# Tuning a nanobody against a Paramecium C2 domain protein

The target is a C2 domain-containing protein from Paramecium, or possibly one domain of it: MKCEVKTVKLKILGLTDLSKIIRNSSYEIKVYFGGARQSTKILNYYVASEQIEINQDLELNSIHGKQLQFWLFDKLKNKFIGAGSYELSDNQVEGFQLLDLKIDTVITCVLMFELIVEVKDIYQPVILEDDNVILKKDDSEEKRKEQERLEQEEKLRKQQEEERRLLQKQNKVSIVTLTDRYVEDQSYY

The starting binder is a 124-residue nanobody: QVQLVESGGGLVQPGGSLRLSCVASGFSIGGPGVSVLGWFRQAPGKEREGLSLILGGPDGKTSYSDSVKGRFTISRDNAKNTVYLQMNSLKPEDTAVYYCVARLRVGDDGYLYWGQGTQVTVSS

Computed backbone of the complex, before any changes:
Amino acid sequence: MKCEVKTVKLKILGLTDLSKIIRNSSYEIKVYFGGARQSTKILNYYVASEQIEINQDLELNSIHGKQLQFWLFDKLKNKFIGAGSYELSDNQVEGFQLLDLKIDTVITCVLMFELIVEVKDIYQPVILEDDNVILKKDDSEEKRKEQERLEQEEKLRKQQEEERRLLQKQNKVSIVTLTDRYVEDQSYY
Amino acid sequence: QVQLVESGGGLVQPGGSLRLSCVASGFSIGGPGVSVLGWFRQAPGKEREGLSLILGGPDGKTSYSDSVKGRFTISRDNAKNTVYLQMNSLKPEDTAVYYCVARLRVGDDGYLYWGQGTQVTVSS
């Protein structure tokens, strides 16, 4: 059986349209792709300018990822500033992207990034229940990396769920996680 | 009415050059509220690909995708309200419709405007 793994390579260029972004503070962008998560370095914004320049490369891998999610936080004030989602397409072409970051319907700034999407098939042998694992080829490092990625995805889902709960009373984010349905859907019985 | 009109496309041989122009009307490209000016292209059967950007404001920093860095140069002339793309060392894979783009902020809202596009064909 083979699994399709998507690798998203990002160059986070910067933030612009900063009229709603408070100076004399520090910021961080968290990026999610399926279960994978990466963050920018801490971004200081002291002097008014047209851009917070970032120019940071990030790489995320996921079997199940369909969209990139970007969350911008004020780290000094521990405050959510805005979020946006970018859907990948089957015909995705490399290049610059512009994404509005929002609270509800209000644009707080604009994210500029460059995107490259790579797809790999990872071949896995048939696995029998009592024999557990039958490895047909020497791919132990790739299998270990895949297991680490799956563990990171599970950890990220739990972290997203906790972050969503903490943000409910501040300001809302229009990002949906699928795992919340079982916790919230107690009315069915 | 905000409008972007591209021109300067055409047929060129590999290794040749073209200069695209994008004349803006309804706003000043050097004025307040301009977030980003740029060029995108769409090759047959592909999604739009961002090529180059100029940030609004006095810094006017430029960025280029890796596919065109070193070959293409974005610039602007605020007096003529025009954005340019100088394309050198053209290759057949540069064949596409080229679009001028502007991101404007008006009040609390952002608007992304596209030109109608100009065809560039690189063929022997």

The site spans strands and loops of the target. It offers hydrophobic side chains (Phe96, Leu98, Ile107, Val110 and Met112) alongside acidic ones (Asp17, Glu50, Glu53 and Asp100). The nanobody meets it with both its framework and its three variable loops, CDR1 to CDR3. Numbering runs sequentially along each chain, without an antibody scheme.

All structures here are computed, so every effect on binding is a prediction rather than a measurement. Each variant is built on the running best, initially the starting nanobody, and compared with it.

## 1. Lys61 to His and Arg103 to Asn

Binder Lys61, in CDR2, forms a salt bridge with target Glu53, while Arg103, in CDR3, bridges to target Asp17 and Asp100. Does this variant retain less affinity than the running best?

Prediction: Yes, far less. It has no reliable bound pose. Losing positive charges that face acidic residues is a likely cause, though the two mutations cannot be judged separately.

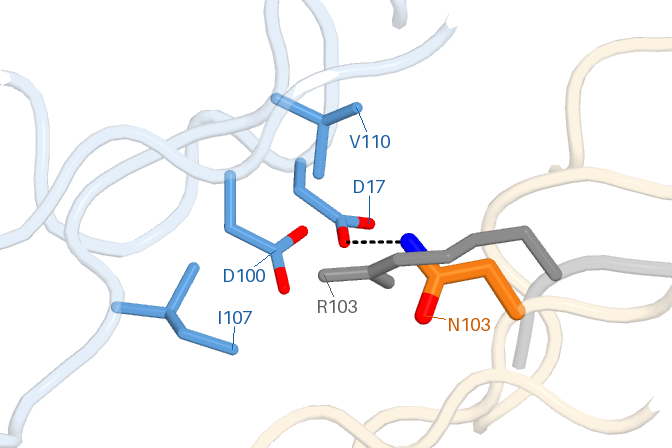
Arg103 to Asn, with the old side chain gray, the new one orange, and target Asp17, Asp100, Ile107 and Val110 blue. Only one of the repeated predictions is pictured each time, with dashes for its possible hydrogen bonds; the discussion ignores those that don't recur across predictions.

## 2. Gly57 to Arg and Val106 to Ser

Binder Gly57, in CDR2, only grazes target Glu50, and Val106, in CDR3, has no stable contact. Would you keep this variant or drop it?

Prediction: Drop it; binding is expected to suffer. No convincing pose emerges, despite the chance to pair arginine with a nearby acid. Either mutation might disturb the shape of its loop.

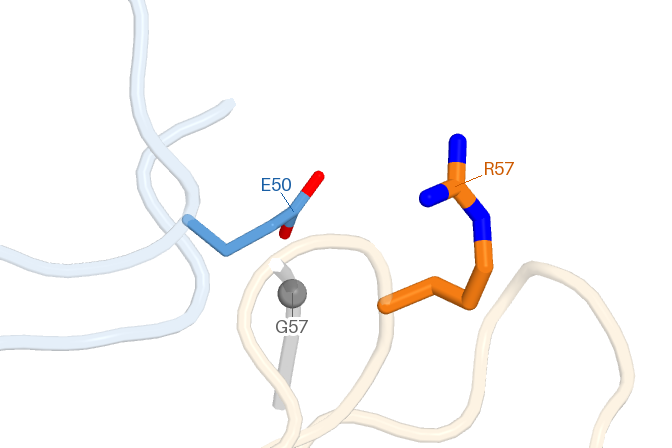
Gly57 to Arg, shown with target Glu50.

## 3. Gly110 to Arg

Binder Gly110, in CDR3, just brushes target Ile107. Should we expect arginine here to boost binding?

Prediction: No, expect a decline. The variant cannot be placed on the target with confidence. In this sequence, the loop may struggle to accommodate a long side chain in place of glycine.

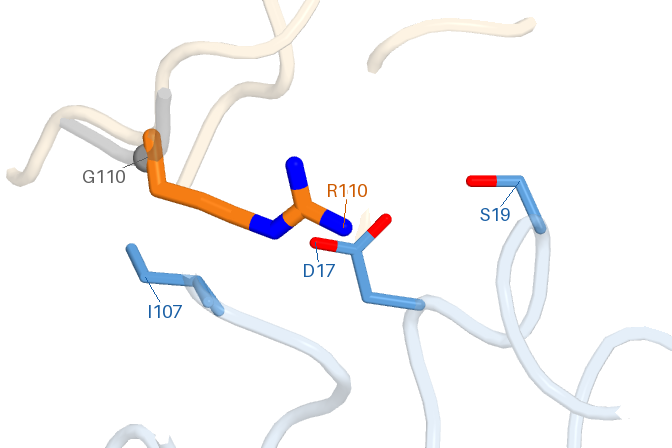
Gly110 to Arg laid onto the earlier pose, with target Asp17, Ser19 and Ile107.

## 4. Arg105 to Asn

Binder Arg105, in CDR3, rests against target Asp17 and forms a salt bridge with it. It also hydrogen-bonds to target Ser19 and lies near the target's positive Lys20. Does the asparagine variant retain less affinity than the running best?

Prediction: Yes, much less. There is no dependable pose. Asparagine is short and neutral, and losing the salt bridge probably outweighs any relief from repulsion by Lys20.

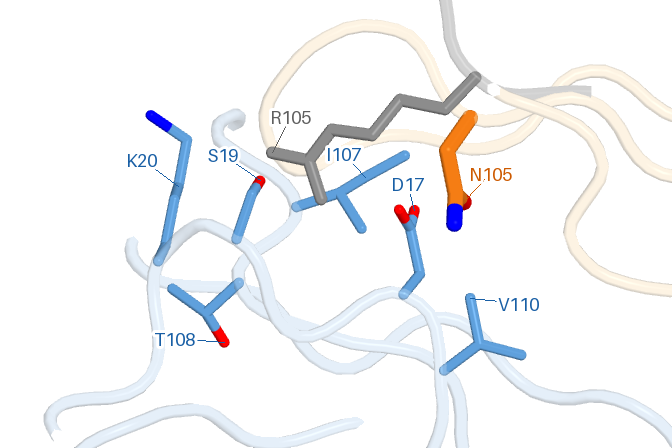
Arg105 to Asn laid onto the earlier pose, with target residues including Asp17, Ser19 and Lys20.

## 5. Val36 to Leu and Arg105 to Tyr

Binder Val36, in CDR1, sits against target Leu98, while Arg105 engages target Asp17 and Ser19. Would you keep this pair or drop it?

Prediction: Drop it; modelled binding suffers badly. No clear pose is found. Tyrosine offers bulk and a hydroxyl but no positive charge, which could explain the decline, although the leucine may contribute.

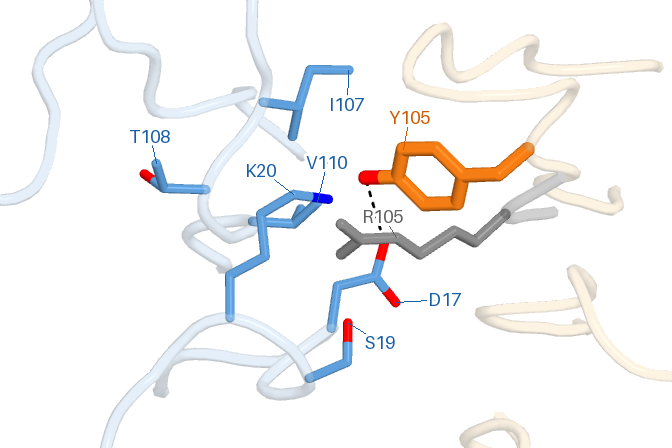
Arg105 to Tyr, with target residues including Asp17, Ser19 and Lys20.

## 6. Arg105 to Leu and Gly110 to Thr

Both positions lie in the binder's CDR3, where Arg105 pairs with target Asp17 and Gly110 skims target Ile107. Should we expect these mutations to boost binding?

Prediction: No, expect a steep decline. The pose is again uncertain, and threonine's share is unknown. Still, polar, aromatic and aliphatic replacements for Arg105 all appear in much poorer variants, suggesting that its charge and reach matter.

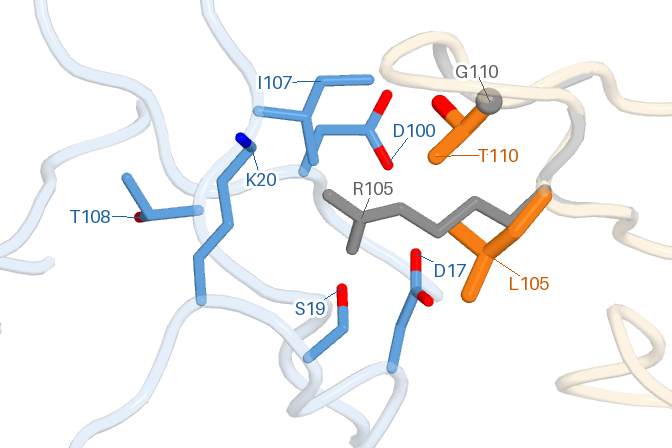
Arg105 to Leu and Gly110 to Thr laid onto the earlier pose, with target residues including Asp17, Ser19 and Ile107.

## 7. Pro58 to Asn

Binder Pro58, in CDR2, leans on target Glu50. Does the asparagine variant retain less affinity than the running best?

Prediction: No, it retains about the same. A hydrogen bond from the backbone of Asn58 to Glu50 replaces the packing, plausibly an even trade. The starting nanobody remains the running best.

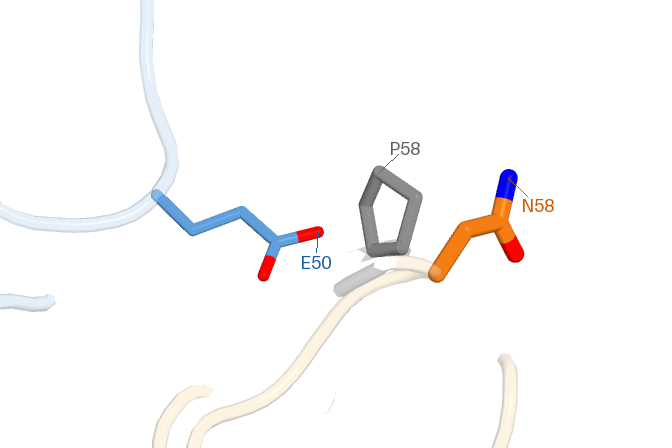
Pro58 to Asn, shown with target Glu50.

## 8. Leu53 to Ile and Arg103 to His

Binder Leu53, in CDR2, lies against target Phe96, and Arg103 bridges target Asp17 and Asp100. Is this a variant to keep or to drop?

Prediction: Drop it; computed binding falls sharply. No trustworthy pose remains. Histidine is shorter than arginine and mostly neutral, so it probably cannot hold both aspartates. Isoleucine's different branching may also cost something.

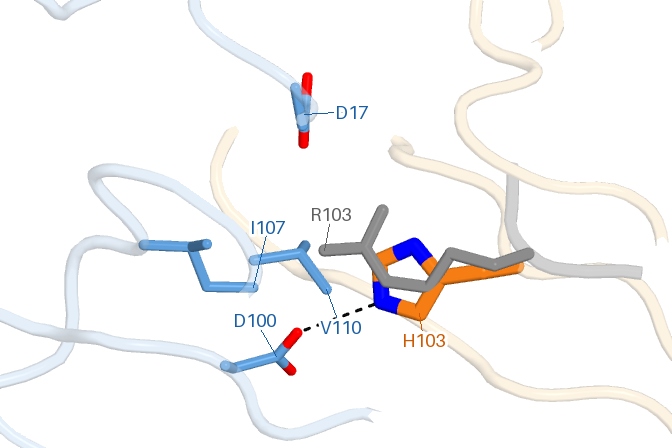
Arg103 to His, with target Asp17, Asp100, Ile107 and Val110.

## 9. Val36 to Ile and Gly110 to Arg

Binder Val36 contacts target Leu98, and Gly110 lightly touches target Ile107. Should we expect this combination to boost binding?

Prediction: Yes, a boost is likely, and both mutations enter the running best. Ile36 reaches target Thr16 as well as Leu98. Arg110 lies against target Ile107 and Asp17, forms a salt bridge with Asp17 and hydrogen-bonds to Ser19, though it comes close to Lys20. In the binder's framework, Phe40, Gly45 and Glu47 gain contacts with target Leu98, Asn91 and Ser89, respectively.

Gly110 to Arg alone is unfavorable in variant 3, so its context matters. The slightly larger Ile36 may seat the nanobody in a way that lets the arginine reach Asp17. Isoleucine is never tested without that arginine.

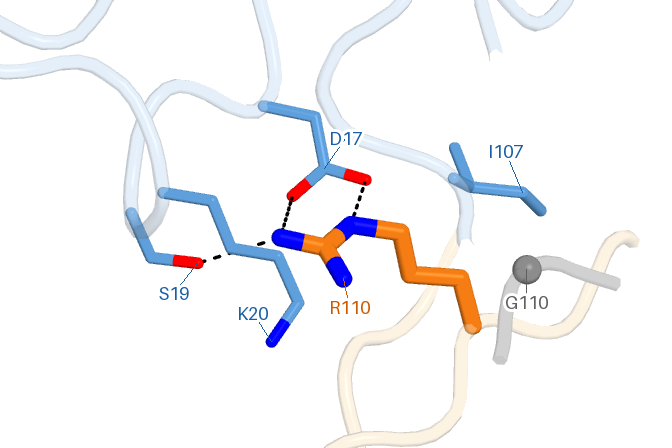
Gly110 to Arg, with target Asp17, Ser19, Lys20 and Ile107.

## 10. Gly31 to Ser and Ser35 to Arg

In the binder's CDR1, Gly31 makes no lasting contact, while Ser35 now touches target Asp17. Does this variant retain less affinity than the running best?

Prediction: No, it is expected to hold more, and both mutations carry forward. Arg35 stays against Asp17 and adds salt bridges to it and to target Glu50. Ser31 has no steady partner, so arginine is the likelier contributor, though no variant separates them.

Nearby, binder Arg105 gains hydrogen bonds to the backbone of target Asp17 and Leu18. Binder Asp108 loses its salt bridge to target Lys20, and Arg110 its bond to target Ser19.

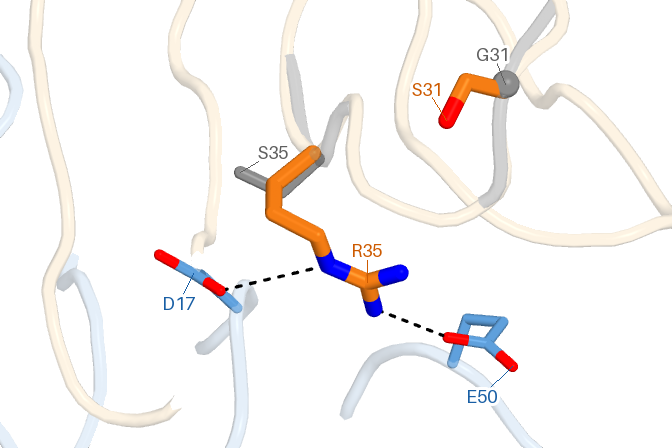
Ser35 to Arg and Gly31 to Ser, with the old binder laid onto the new pose beside target Asp17 and Glu50.

## 11. Asp108 to Gly

Binder Asp108, in CDR3, now has no consistent partner on the target. Would you keep a glycine here or drop it?

Prediction: Drop it; binding is expected to suffer greatly. Gly108 makes no steady contact either, and binder Arg105 loses its hydrogen bond to the backbone of target Asp17. That hardly explains so large an effect, but glycine may loosen the loop carrying the arginines.

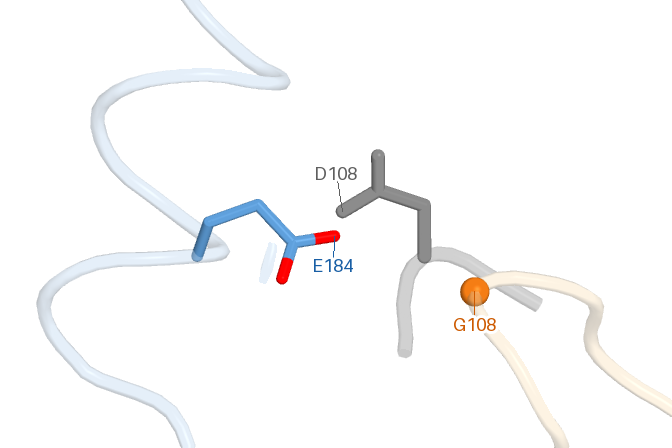
Asp108 to Gly, shown with target Glu184.

## 12. Leu112 to Thr

Binder Leu112, in CDR3, also lacks a stable target contact. Should we expect threonine to boost binding?

Prediction: Yes, a boost is likely, and this becomes the running best. Thr112 has no steady contact of its own. Elsewhere, binder Arg48 gains a backbone hydrogen bond to target Gln97 and Leu53 reaches target Leu98, while Arg103 loses its packing against target Val110. The benefit looks indirect, perhaps a small shift in how the nanobody sits.

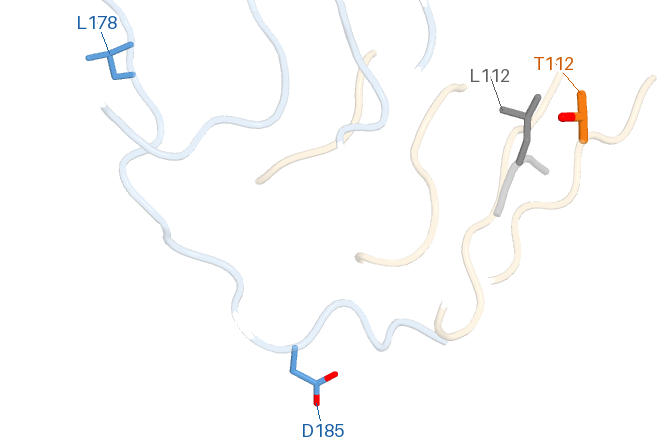
Leu112 to Thr, shown with target Leu178 and Asp185.

## 13. Arg103 to His

Binder Arg103 still bridges target Asp17 and Asp100. With histidine as the only mutation, does the variant retain less affinity than the running best?

Prediction: Yes, far less. No reliable pose is found, and this time position 103 alone is responsible. The arginines added at 35 and 110 apparently cannot stand in for one that spans both aspartates.

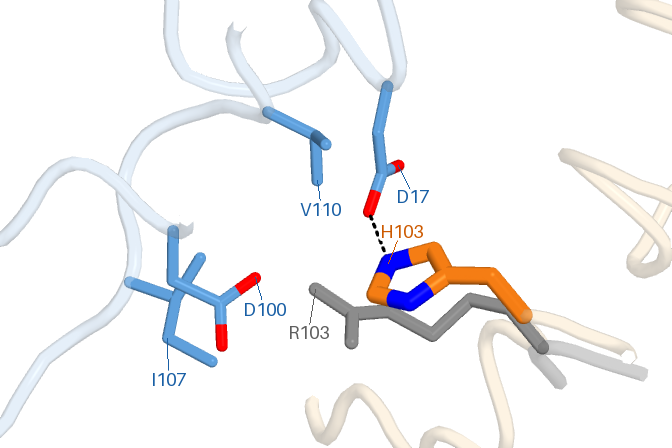
Arg103 to His, shown beside target Asp17, Asp100, Ile107 and Val110.

## 14. Lys61 to Thr and Asp108 to Gly

Binder Lys61 now rests on target Gln51, and Asp108 has no regular contact. Would you keep this variant or drop it?

Prediction: Either way; modelled binding hardly shifts, and the running best stays. Thr61 hydrogen-bonds to Gln51, while Gly108 has no steady partner. The large penalty of variant 11 is absent, so Thr61 may compensate, or the inherited Thr112 may make glycine tolerable. The contacts do not settle which.

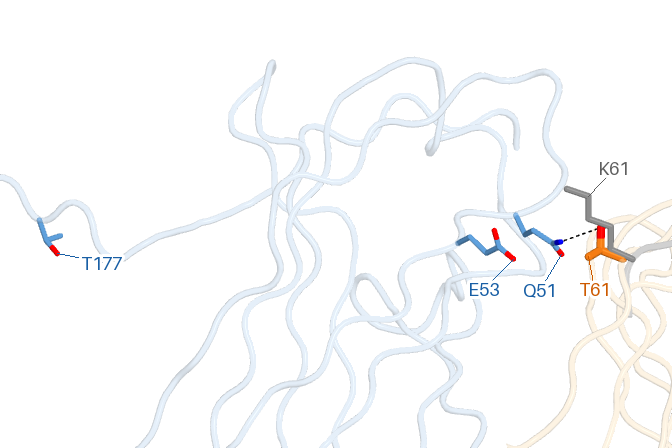
Lys61 to Thr, with target Gln51, Glu53 and Thr177.

## 15. Gly33 to Ser

Binder Gly33, in CDR1, has no persistent target contact. Should we expect serine to boost binding?

Prediction: No, expect essentially no change. Ser33 finds no steady partner either, which may explain the tolerance. Binder Arg105 and Arg110 pick up contacts with target Ser19 without a clear benefit, and the mutation is not carried forward.

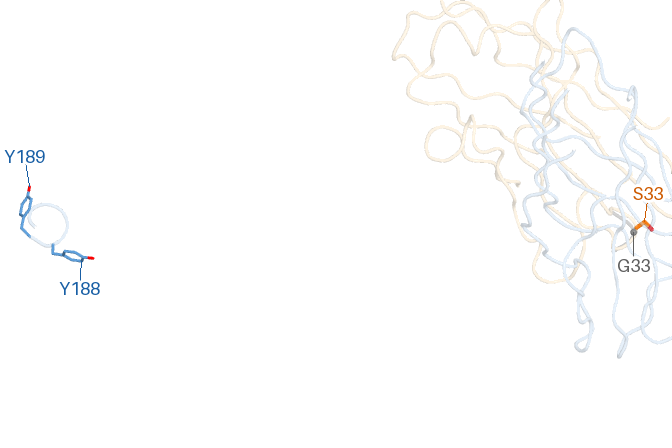
Gly33 to Ser, shown with target Tyr188 and Tyr189.

## What this target wants

The best design overall is variant 12: QVQLVESGGGLVQPGGSLRLSCVASGFSIGSPGVRILGWFRQAPGKEREGLSLILGGPDGKTSYSDSVKGRFTISRDNAKNTVYLQMNSLKPEDTAVYYCVARLRVGDDRYTYWGQGTQVTVSS

It carries Gly31 to Ser, Ser35 to Arg, Val36 to Ile, Gly110 to Arg and Leu112 to Thr. Its predicted binding is far better than the starting nanobody's, with moderate confidence in the modelled interface.

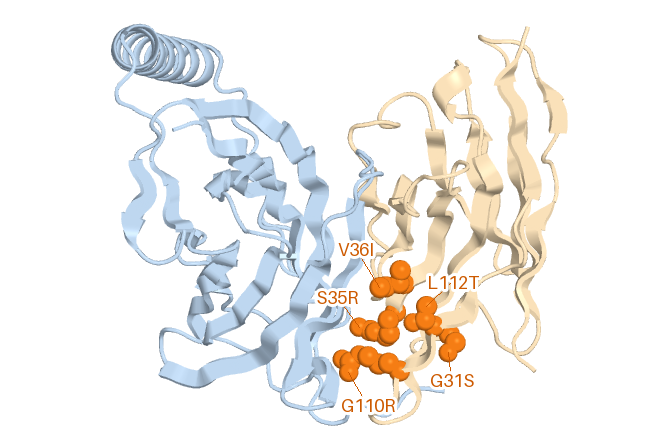
The final complex, with the target pale blue, the binder pale orange and side chains that differ from the start as orange spheres.

Above all, the predictions favor long, positive side chains around target Asp17. Binder arginines 35, 103, 105 and 110 all form salt bridges with it, with Arg35 also reaching target Glu50 and Arg103 target Asp100. The evidence is firmest for 103 and 105, while Arg110 is favored only alongside Ile36.

They also favor hydrophobic side chains against the target's strands. In the final model, binder Ile36, Phe40, Leu53 and Leu55 together cover target Thr16, Phe96, Leu98, Val110 and Met112. The framework stretch from Gly45 to Gly50 adds backbone hydrogen bonds to target Asn91, Phe96 and Gln97.

The predictions argue against shorter or neutral replacements for binder Arg103 and Arg105, and against assuming that any arginine near an acid will help. Binder residues without steady contacts need care too: threonine is favored over leucine at 112, and glycine at 108 can be costly, depending on the rest of the sequence.